# A minibinder against the Erysipelothrix antibiotic biosynthesis monooxygenase

The starting design was an 81-residue minibinder that laid its strands across helices of the target, an antibiotic biosynthesis monooxygenase from Erysipelothrix, and reached its loops toward the target's strands and loops.

Target sequence: MLHKYKEIKRFEVTKDYSQIHMTNFMENSIVKGLPGFESIEMGLNSSNPDYDLVVISFTWESKEAFMNFKKSDAHLQSHKKRTPNPKILKYSATHFEVTDEWSQ

Starting design: MKKENAGYEIDKDGIEAFAYYNAKKNELSVYVDETDRSKEKIKKLKEAVRELIKKELPDKTVKEMKIVKSLEGYILDVKLQ

Predicted structure:
């Protein structure tokens, strides 16, 4: 049985930048239409007084689809084109296989 | 002698990265999904990359390694010879 695979990107950005970041990220993302890409979802938490937290979640139909993208020339070239932005204070990402889920 | 482009995953000693070998340019680009560039993490990354090269590109040696900052993380650019 193939399990879906997810990547979560976590950005801490300056208070004046969260909407710009979310808009730019969605506009510049190259994952739409790639084999096995399923969905992208964005969230915002503005409760911290020093920064906004922007979280971006990607869902892939399989680990293979995710890894094919991450190990591709297109992925590497997209990151080479994007220069540092001082409004982005911290960034990290994690990825994992979805092994269980429940919903109503 | 490896003549083809290839991608790799690095997952060792707390270092996670994705790499792409461009055969025409004879270069390996290594992307790291975080802003933390402590001296110790960079040292471990370079060690893991040298091990990857020894394993997957054994006919190559490192000519140059440079860190290039990106919007979401950084790239270790490796020129080979």
């Amino acid at each position: 049985m193939l399990h879906k695979y997810k990547e979560i990107k976590r950005f801490e950005v300056t208070k004046d930048y969260s909407q710009i970041h979310m808009t730019n990220f969605m506009e510049n993302s190259i994952v739409k239409g790639l084999p096995g890409f399923e969905s992208i979802e964005m969230g915002l938490n503005s409760s911290n007084p020093d920064y906004d937290l922007v979280v971006i979640s990607f869902t892939w139909e399989s680990k293979e689809a995710f890894m094919n993208f991450k190990k591709s020339d297109a992925h590497l070239q997209s990151h080479k084109k994007r220069t540092p932005n001082p409004k982005i204070l911290k960034y990290s990402a994690t990825h994992f296989e979805v092994t269980d889920e429940w919903s109503q | 002698m490896k003549k083809e482009n290839a991608g790799y995953e690095i997952d060792k000693d707390g270092i996670e990265a994705f790499a792409y070998y461009n055969a025409k340019k004879n270069e390996l680009s290594v992307y790291v999904d975080e802003t933390d560039r402590s001296k110790e993490k960079i040292k471990k990354l370079k060690e893991a990359v040298r091990e990857l090269i020894k394993k997957e590109l054994p006919d190559k040696t490192v000519k140059e390694m440079k860190i290039v900052k990106s919007l979401e993380g950084y790239i270790l650019d490796v020129k080979l010879q």

Binder Phe18, Tyr20, Tyr31 and Ile75 covered the target from Met67 to Lys80, and binder Leu71 lay along target Arg82. The binder's Asp33, Glu72 and Asp77 formed salt bridges with basic target residues. All structures and binding effects described here, however plausible, were computed rather than measured. Each mutant was made from and compared with the best design so far, called the reference.

(1) All told, the Gly73Ser mutant was predicted to bind more weakly than the reference and was dropped. The loop glycine had grazed target Tyr91, whereas serine found no lasting contact. The loop may have needed a backbone shape that glycine adopts more easily.

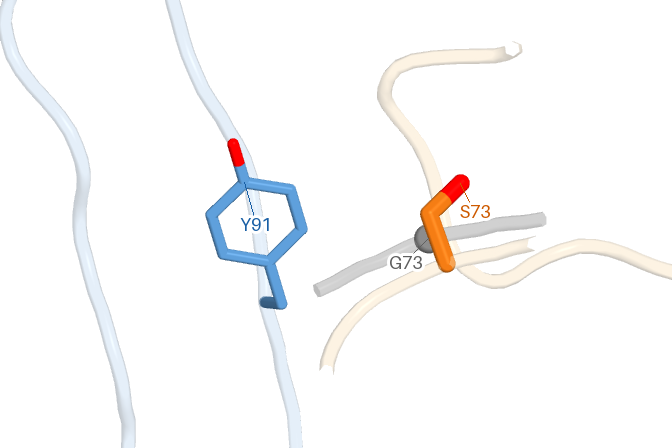
Gly73Ser beside target Tyr91, with the old side chain in gray, the new one in orange and target residues in blue. Here and below, any dashes link polar atoms that lie close in one sampled model; the discussion ignores those that don't recur across predictions.

(2) The binder bearing Tyr8Ala/Glu34Asp was modelled to hold the target about as well as the reference, which stayed. Binder Tyr8, in strand 1, had only brushed target Lys71, as loop residue Glu34 had target Tyr91 and Ser92. The shorter replacements gave up these contacts, which were probably worth little.

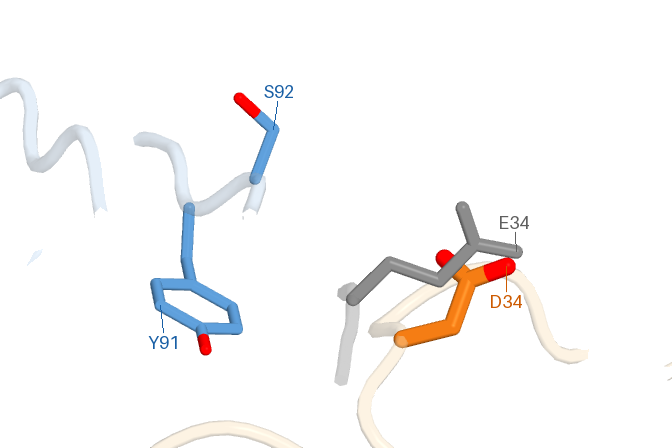
Glu34Asp with target Tyr91 and Ser92.

(3) With Phe18Met/Tyr31His in place, the reference was roughly matched in predicted binding, and was retained. In strand 2, methionine kept phenylalanine's contact with target Met67 but lost target Lys70. In strand 3, histidine still lay against target His79, though no longer against His75. A flexible hydrophobic chain and a smaller polar ring appeared to be adequate stand-ins.

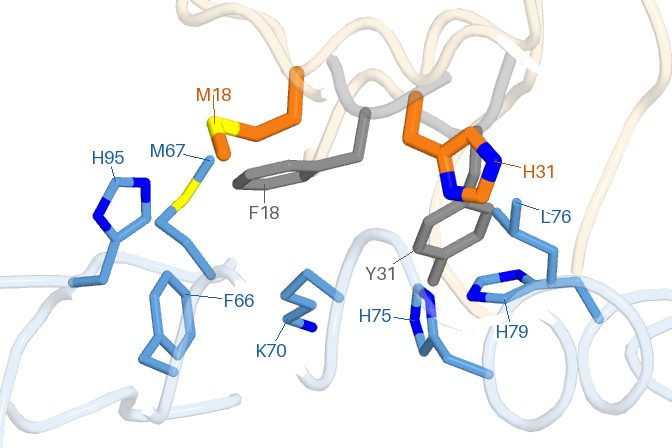
Phe18Met/Tyr31His among target residues including Met67, Lys70, His75 and His79.

(4) Overall, the Phe18Gln/Asp77Glu mutant was computed to bind much like the reference and was not adopted. Glutamine left target Met67 and Lys70 and only skimmed His95, while binder Tyr20 took over the vacated contacts, perhaps compensating. In strand 5, glutamate preserved the salt bridge to target Lys80 and also rested against it.

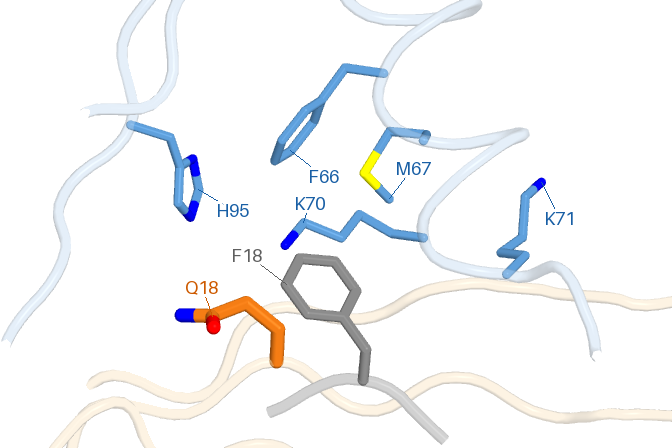
Phe18Gln with target Phe66, Met67, Lys70, Lys71 and His95.

(5) The binder carrying Tyr8Phe/Lys25Arg was predicted to stick better and became the reference. Phenylalanine brushed target Lys71 just as tyrosine had. Binder Lys25, in a loop, had lacked a stable partner, whereas arginine just reached target Asp73 and Gln77. Binder Glu16 also gained a hydrogen bond to target His95. Arginine's approach to an acidic residue may have helped, but neither substitution was tested alone.

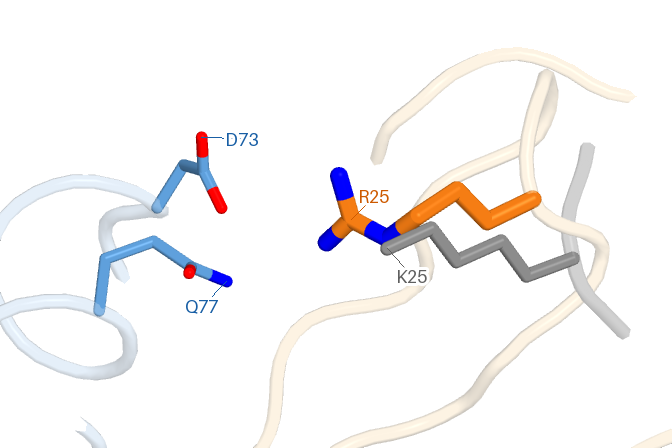
Lys25Arg with target Asp73 and Gln77.

(6) When Lys69Ser/Leu71Gly went in, the reference remained the better binder in the model. Serine, in strand 4, kept lysine's contact with target Pro84. The loop leucine had nestled against target Arg82 and Ile88, with a backbone-to-backbone hydrogen bond to Arg82. Glycine lost that packing and bonded to the backbone of target Thr83 instead, suggesting a loop that had slipped.

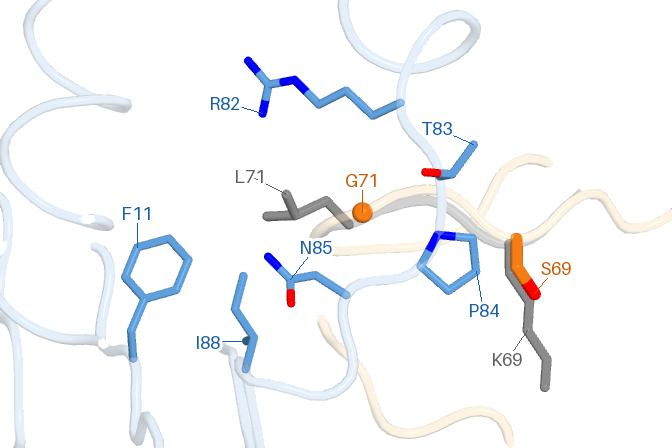
Lys69Ser/Leu71Gly near target residues including Arg82, Thr83, Pro84 and Ile88.

(7) On balance, the Phe8Val/Tyr31Ser mutant was expected to bind more weakly and was set aside. Valine lost the faint contact with target Lys71. Serine hydrogen-bonded to target His79 but gave up tyrosine's packing against both it and target His75. Losing the ring seemed the likelier cost, though the pairing left that unproven.

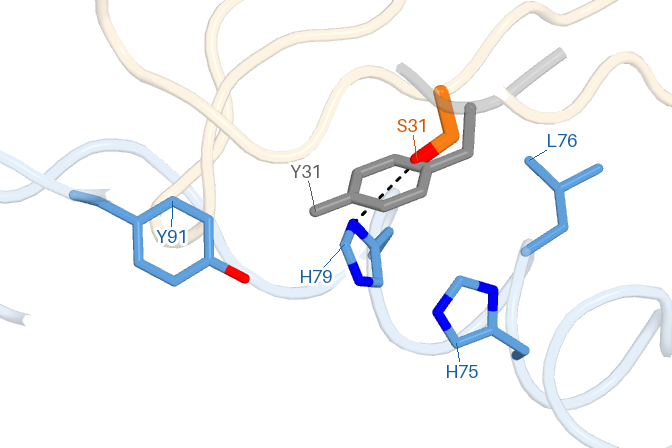
Tyr31Ser with target His75, Leu76, His79 and Tyr91.

(8) The binder bearing Tyr20Trp was predicted to stick less well than the reference and was not kept. Tryptophan, in strand 2, covered target Ser72, Asp73 and Leu76 as tyrosine had, and even added a hydrogen bond to Asp73. These contacts did not explain the decline.

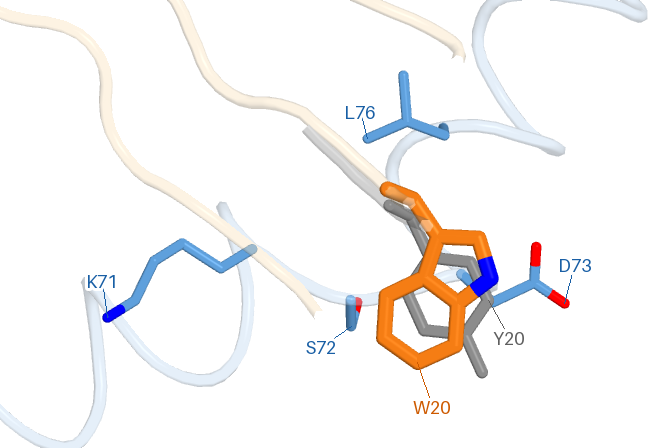
Tyr20Trp with target Lys71, Ser72, Asp73 and Leu76.

(9) Once Glu16His/Leu71Asn was introduced, the reference stayed by far the better predicted binder. Histidine, in strand 2, lost glutamate's hydrogen bond to target His95. Asparagine kept target Ile88 but left Arg82 for Pro84 and Asn85, hydrogen-bonding to the latter's backbone. Neighbouring binder residues Lys69 and Ser70 lost interactions too. As with glycine at position 71, leaving target Arg82 may have hurt, although the histidine could have contributed.

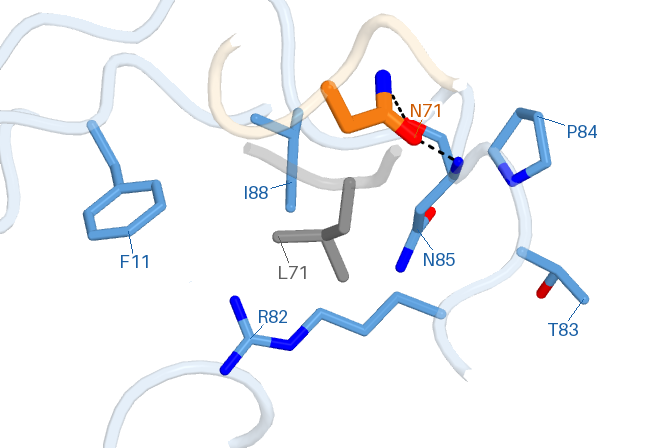
Leu71Asn near target residues including Arg82, Pro84, Asn85 and Ile88.

(10) All told, the Ile75Val/Asp77Leu mutant was computed to bind far more weakly and was discarded. In strand 5, isoleucine had leaned on target His79 and Lys80, and aspartate had paired with the charge of Lys80. The mutant could not be placed reliably on the target, so its contacts were unknown. Trimming the packing while removing a salt bridge was a plausible cause.

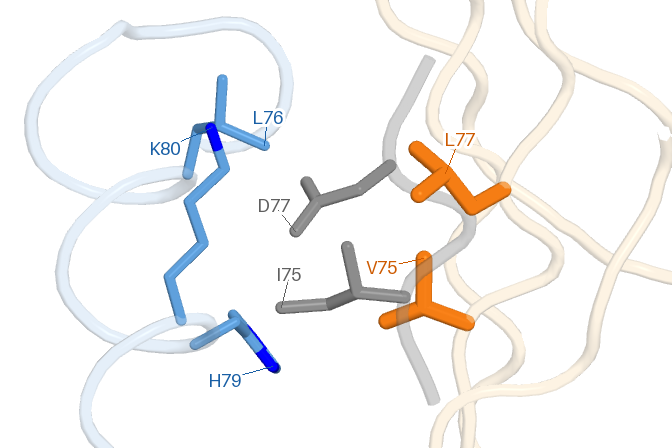
Ile75Val/Asp77Leu with target Leu76, His79 and Lys80.

(11) The binder with Lys69Phe was modelled to hold the target far worse than the reference, which stood. Lysine had lain against target Pro84, which phenylalanine scarcely reached. Farther off, binder Ser29 lost target Leu76 and Lys80, and binder Glu16 lost target His95. A rigid ring in place of a flexible, charged chain may have shifted how the whole binder sat.

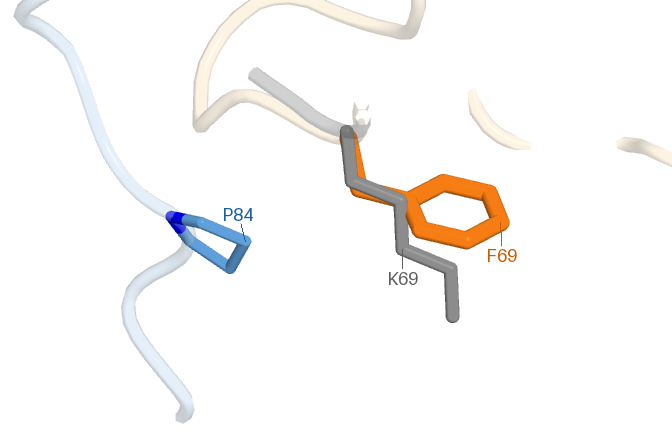
Lys69Phe with target Pro84.

(12) With Glu9Tyr/Ser70Thr in place, the reference was outperformed in predicted binding, and this mutant replaced it. Tyrosine, in strand 1, met target Met67 as glutamate had, and an aromatic ring generally suits methionine better than an acid does. Threonine, in the loop, stayed against target His79 but lacked serine's hydrogen bonds to the target backbone at His79 and Arg82. Binder Glu72 gained a hydrogen bond to target Tyr91. Either substitution, or both, could have supplied the benefit.

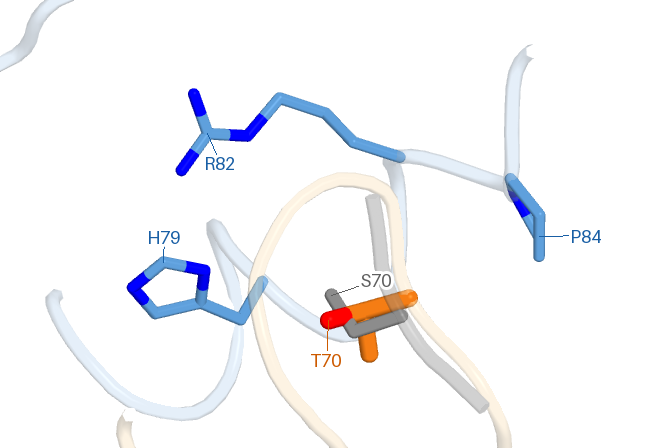
Ser70Thr with target His79, Arg82 and Pro84.

(13) Overall, the Tyr20Lys/Val30Asp mutant was predicted to bind far more weakly and was dropped. Tyrosine had covered target Ser72, Asp73 and Leu76, and valine, in strand 3, had lightly touched Leu76. No trustworthy arrangement of the complex emerged. New charges near that leucine may have been unfavorable, and aspartate, a poor strand former, may have unsettled the binder's sheet.

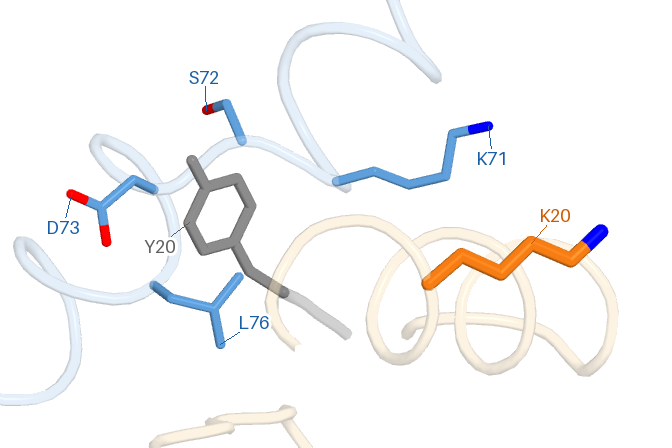
Tyr20Lys, laid onto the earlier design's pose, with target Lys71, Ser72, Asp73 and Leu76.

(14) The binder bearing Tyr31Phe was expected to stick worse than the reference and was not adopted. The ring still sat against target His75 and His79, but hydrogen bonds disappeared between binder Ser29 and target Lys80, and between binder Glu72 and target Tyr91. Since only a hydroxyl was removed, and histidine had been tolerated in a paired mutant, this site seemed to prefer a ring with a polar group.

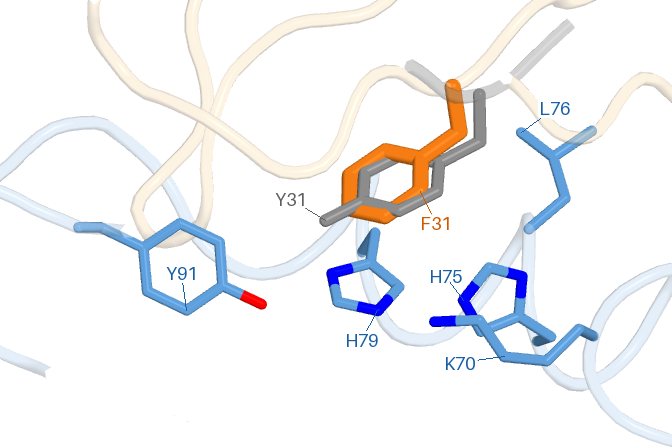
Tyr31Phe among target residues including His75, His79 and Tyr91.

(15) When Tyr9Leu/Asp33Leu went in, the reference remained much the stronger computed binder. Binder Leu9 left target Met67 and only grazed Lys71. The loop aspartate had contacted and hydrogen-bonded to target Tyr91, whereas its replacement merely skimmed target His95. Removing a like charge near target Glu7 apparently did not make up for the combined losses.

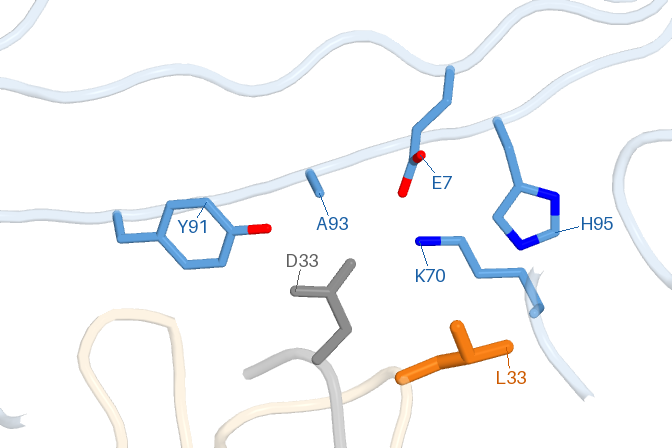
Asp33Leu with target Glu7, Lys70, Tyr91, Ala93 and His95.

(16) On balance, the Leu71Gln mutant was predicted to bind more strongly and became the reference. Glutamine kept leucine's backbone hydrogen bond to target Arg82 and its packing against Arg82 and Ile88, so no new contact explained the gain. Being longer than glycine or asparagine, it may have preserved the fit while offering a polar tip to a largely polar target loop.

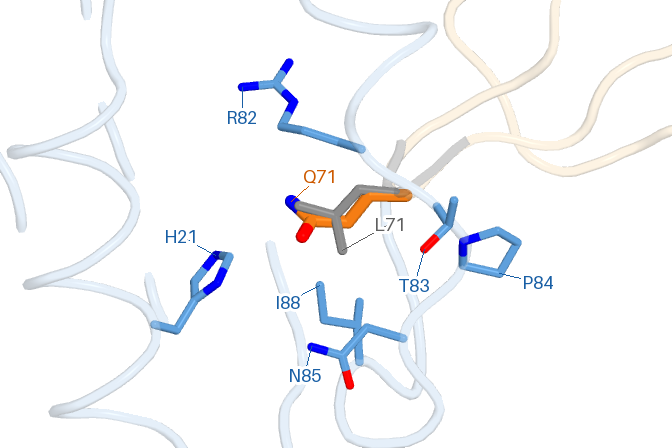
Leu71Gln near target residues including Arg82, Asn85 and Ile88.

(17) The binder carrying Tyr20Ser/Val68Ile was modelled to stick far worse than the reference and was discarded. Serine traded tyrosine's cover of target Ser72, Asp73 and Leu76 for a hydrogen bond to the backbone of target Lys71. Isoleucine, in strand 4, just reached target Lys80, where valine had made no lasting contact. Binder Ser29 also lost target Leu76 and Lys80. The missing ring was the likelier cause, though it was not isolated.

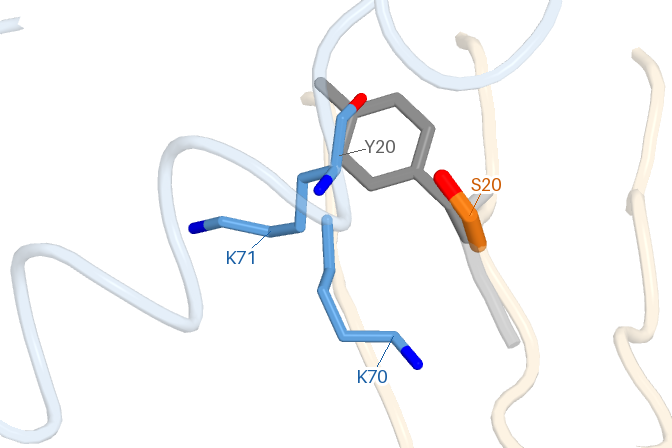
Tyr20Ser with target Lys70 and Lys71, the old binder laid onto the new pose.

The best design overall was mutant 16, which carried Tyr8Phe/Glu9Tyr/Lys25Arg/Ser70Thr/Leu71Gln. It was predicted to bind far better than the starting design, and its interface was modelled with confidence.

Final design: MKKENAGFYIDKDGIEAFAYYNAKRNELSVYVDETDRSKEKIKKLKEAVRELIKKELPDKTVKEMKIVKTQEGYILDVKLQ

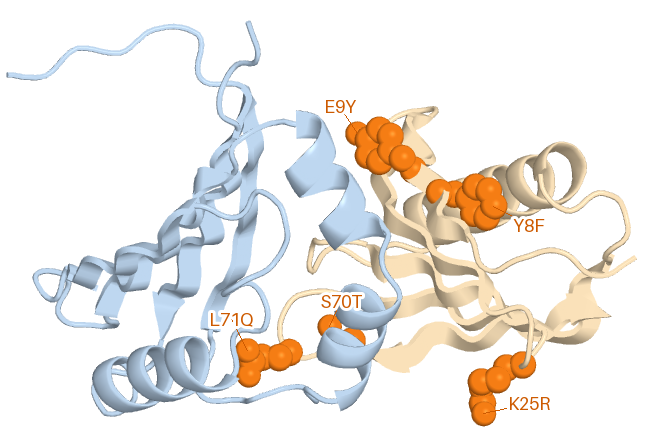
The final complex, with the target in pale blue, the binder in pale orange and side chains that differ from the start as orange spheres.

Against this target's helices, the predictions favored tyrosine at binder position 20, over target Leu76, and a polar ring at position 31, against target His75 and His79. Along the target loop, they favored binder Lys69 on Pro84 and binder Gln71 on Arg82 and Ile88, with glycine kept at position 73. They also favored keeping binder Ile75 together with an acid at 77 for target Lys80, and binder Asp33 for target Tyr91, although that evidence came from paired substitutions. Binder Glu72 bridged target Lys9 and Arg82 but was never varied. The binder's Phe8 with Arg25, and Tyr9 with Thr70, helped as pairs, while positions 18 and 34 appeared tolerant.

The predictions argued against replacing the binder's interface aspartates with leucine, putting phenylalanine at 31 or 69, exchanging Tyr20 for a larger, smaller or charged residue, and shortening residue 71 so that it left target Arg82.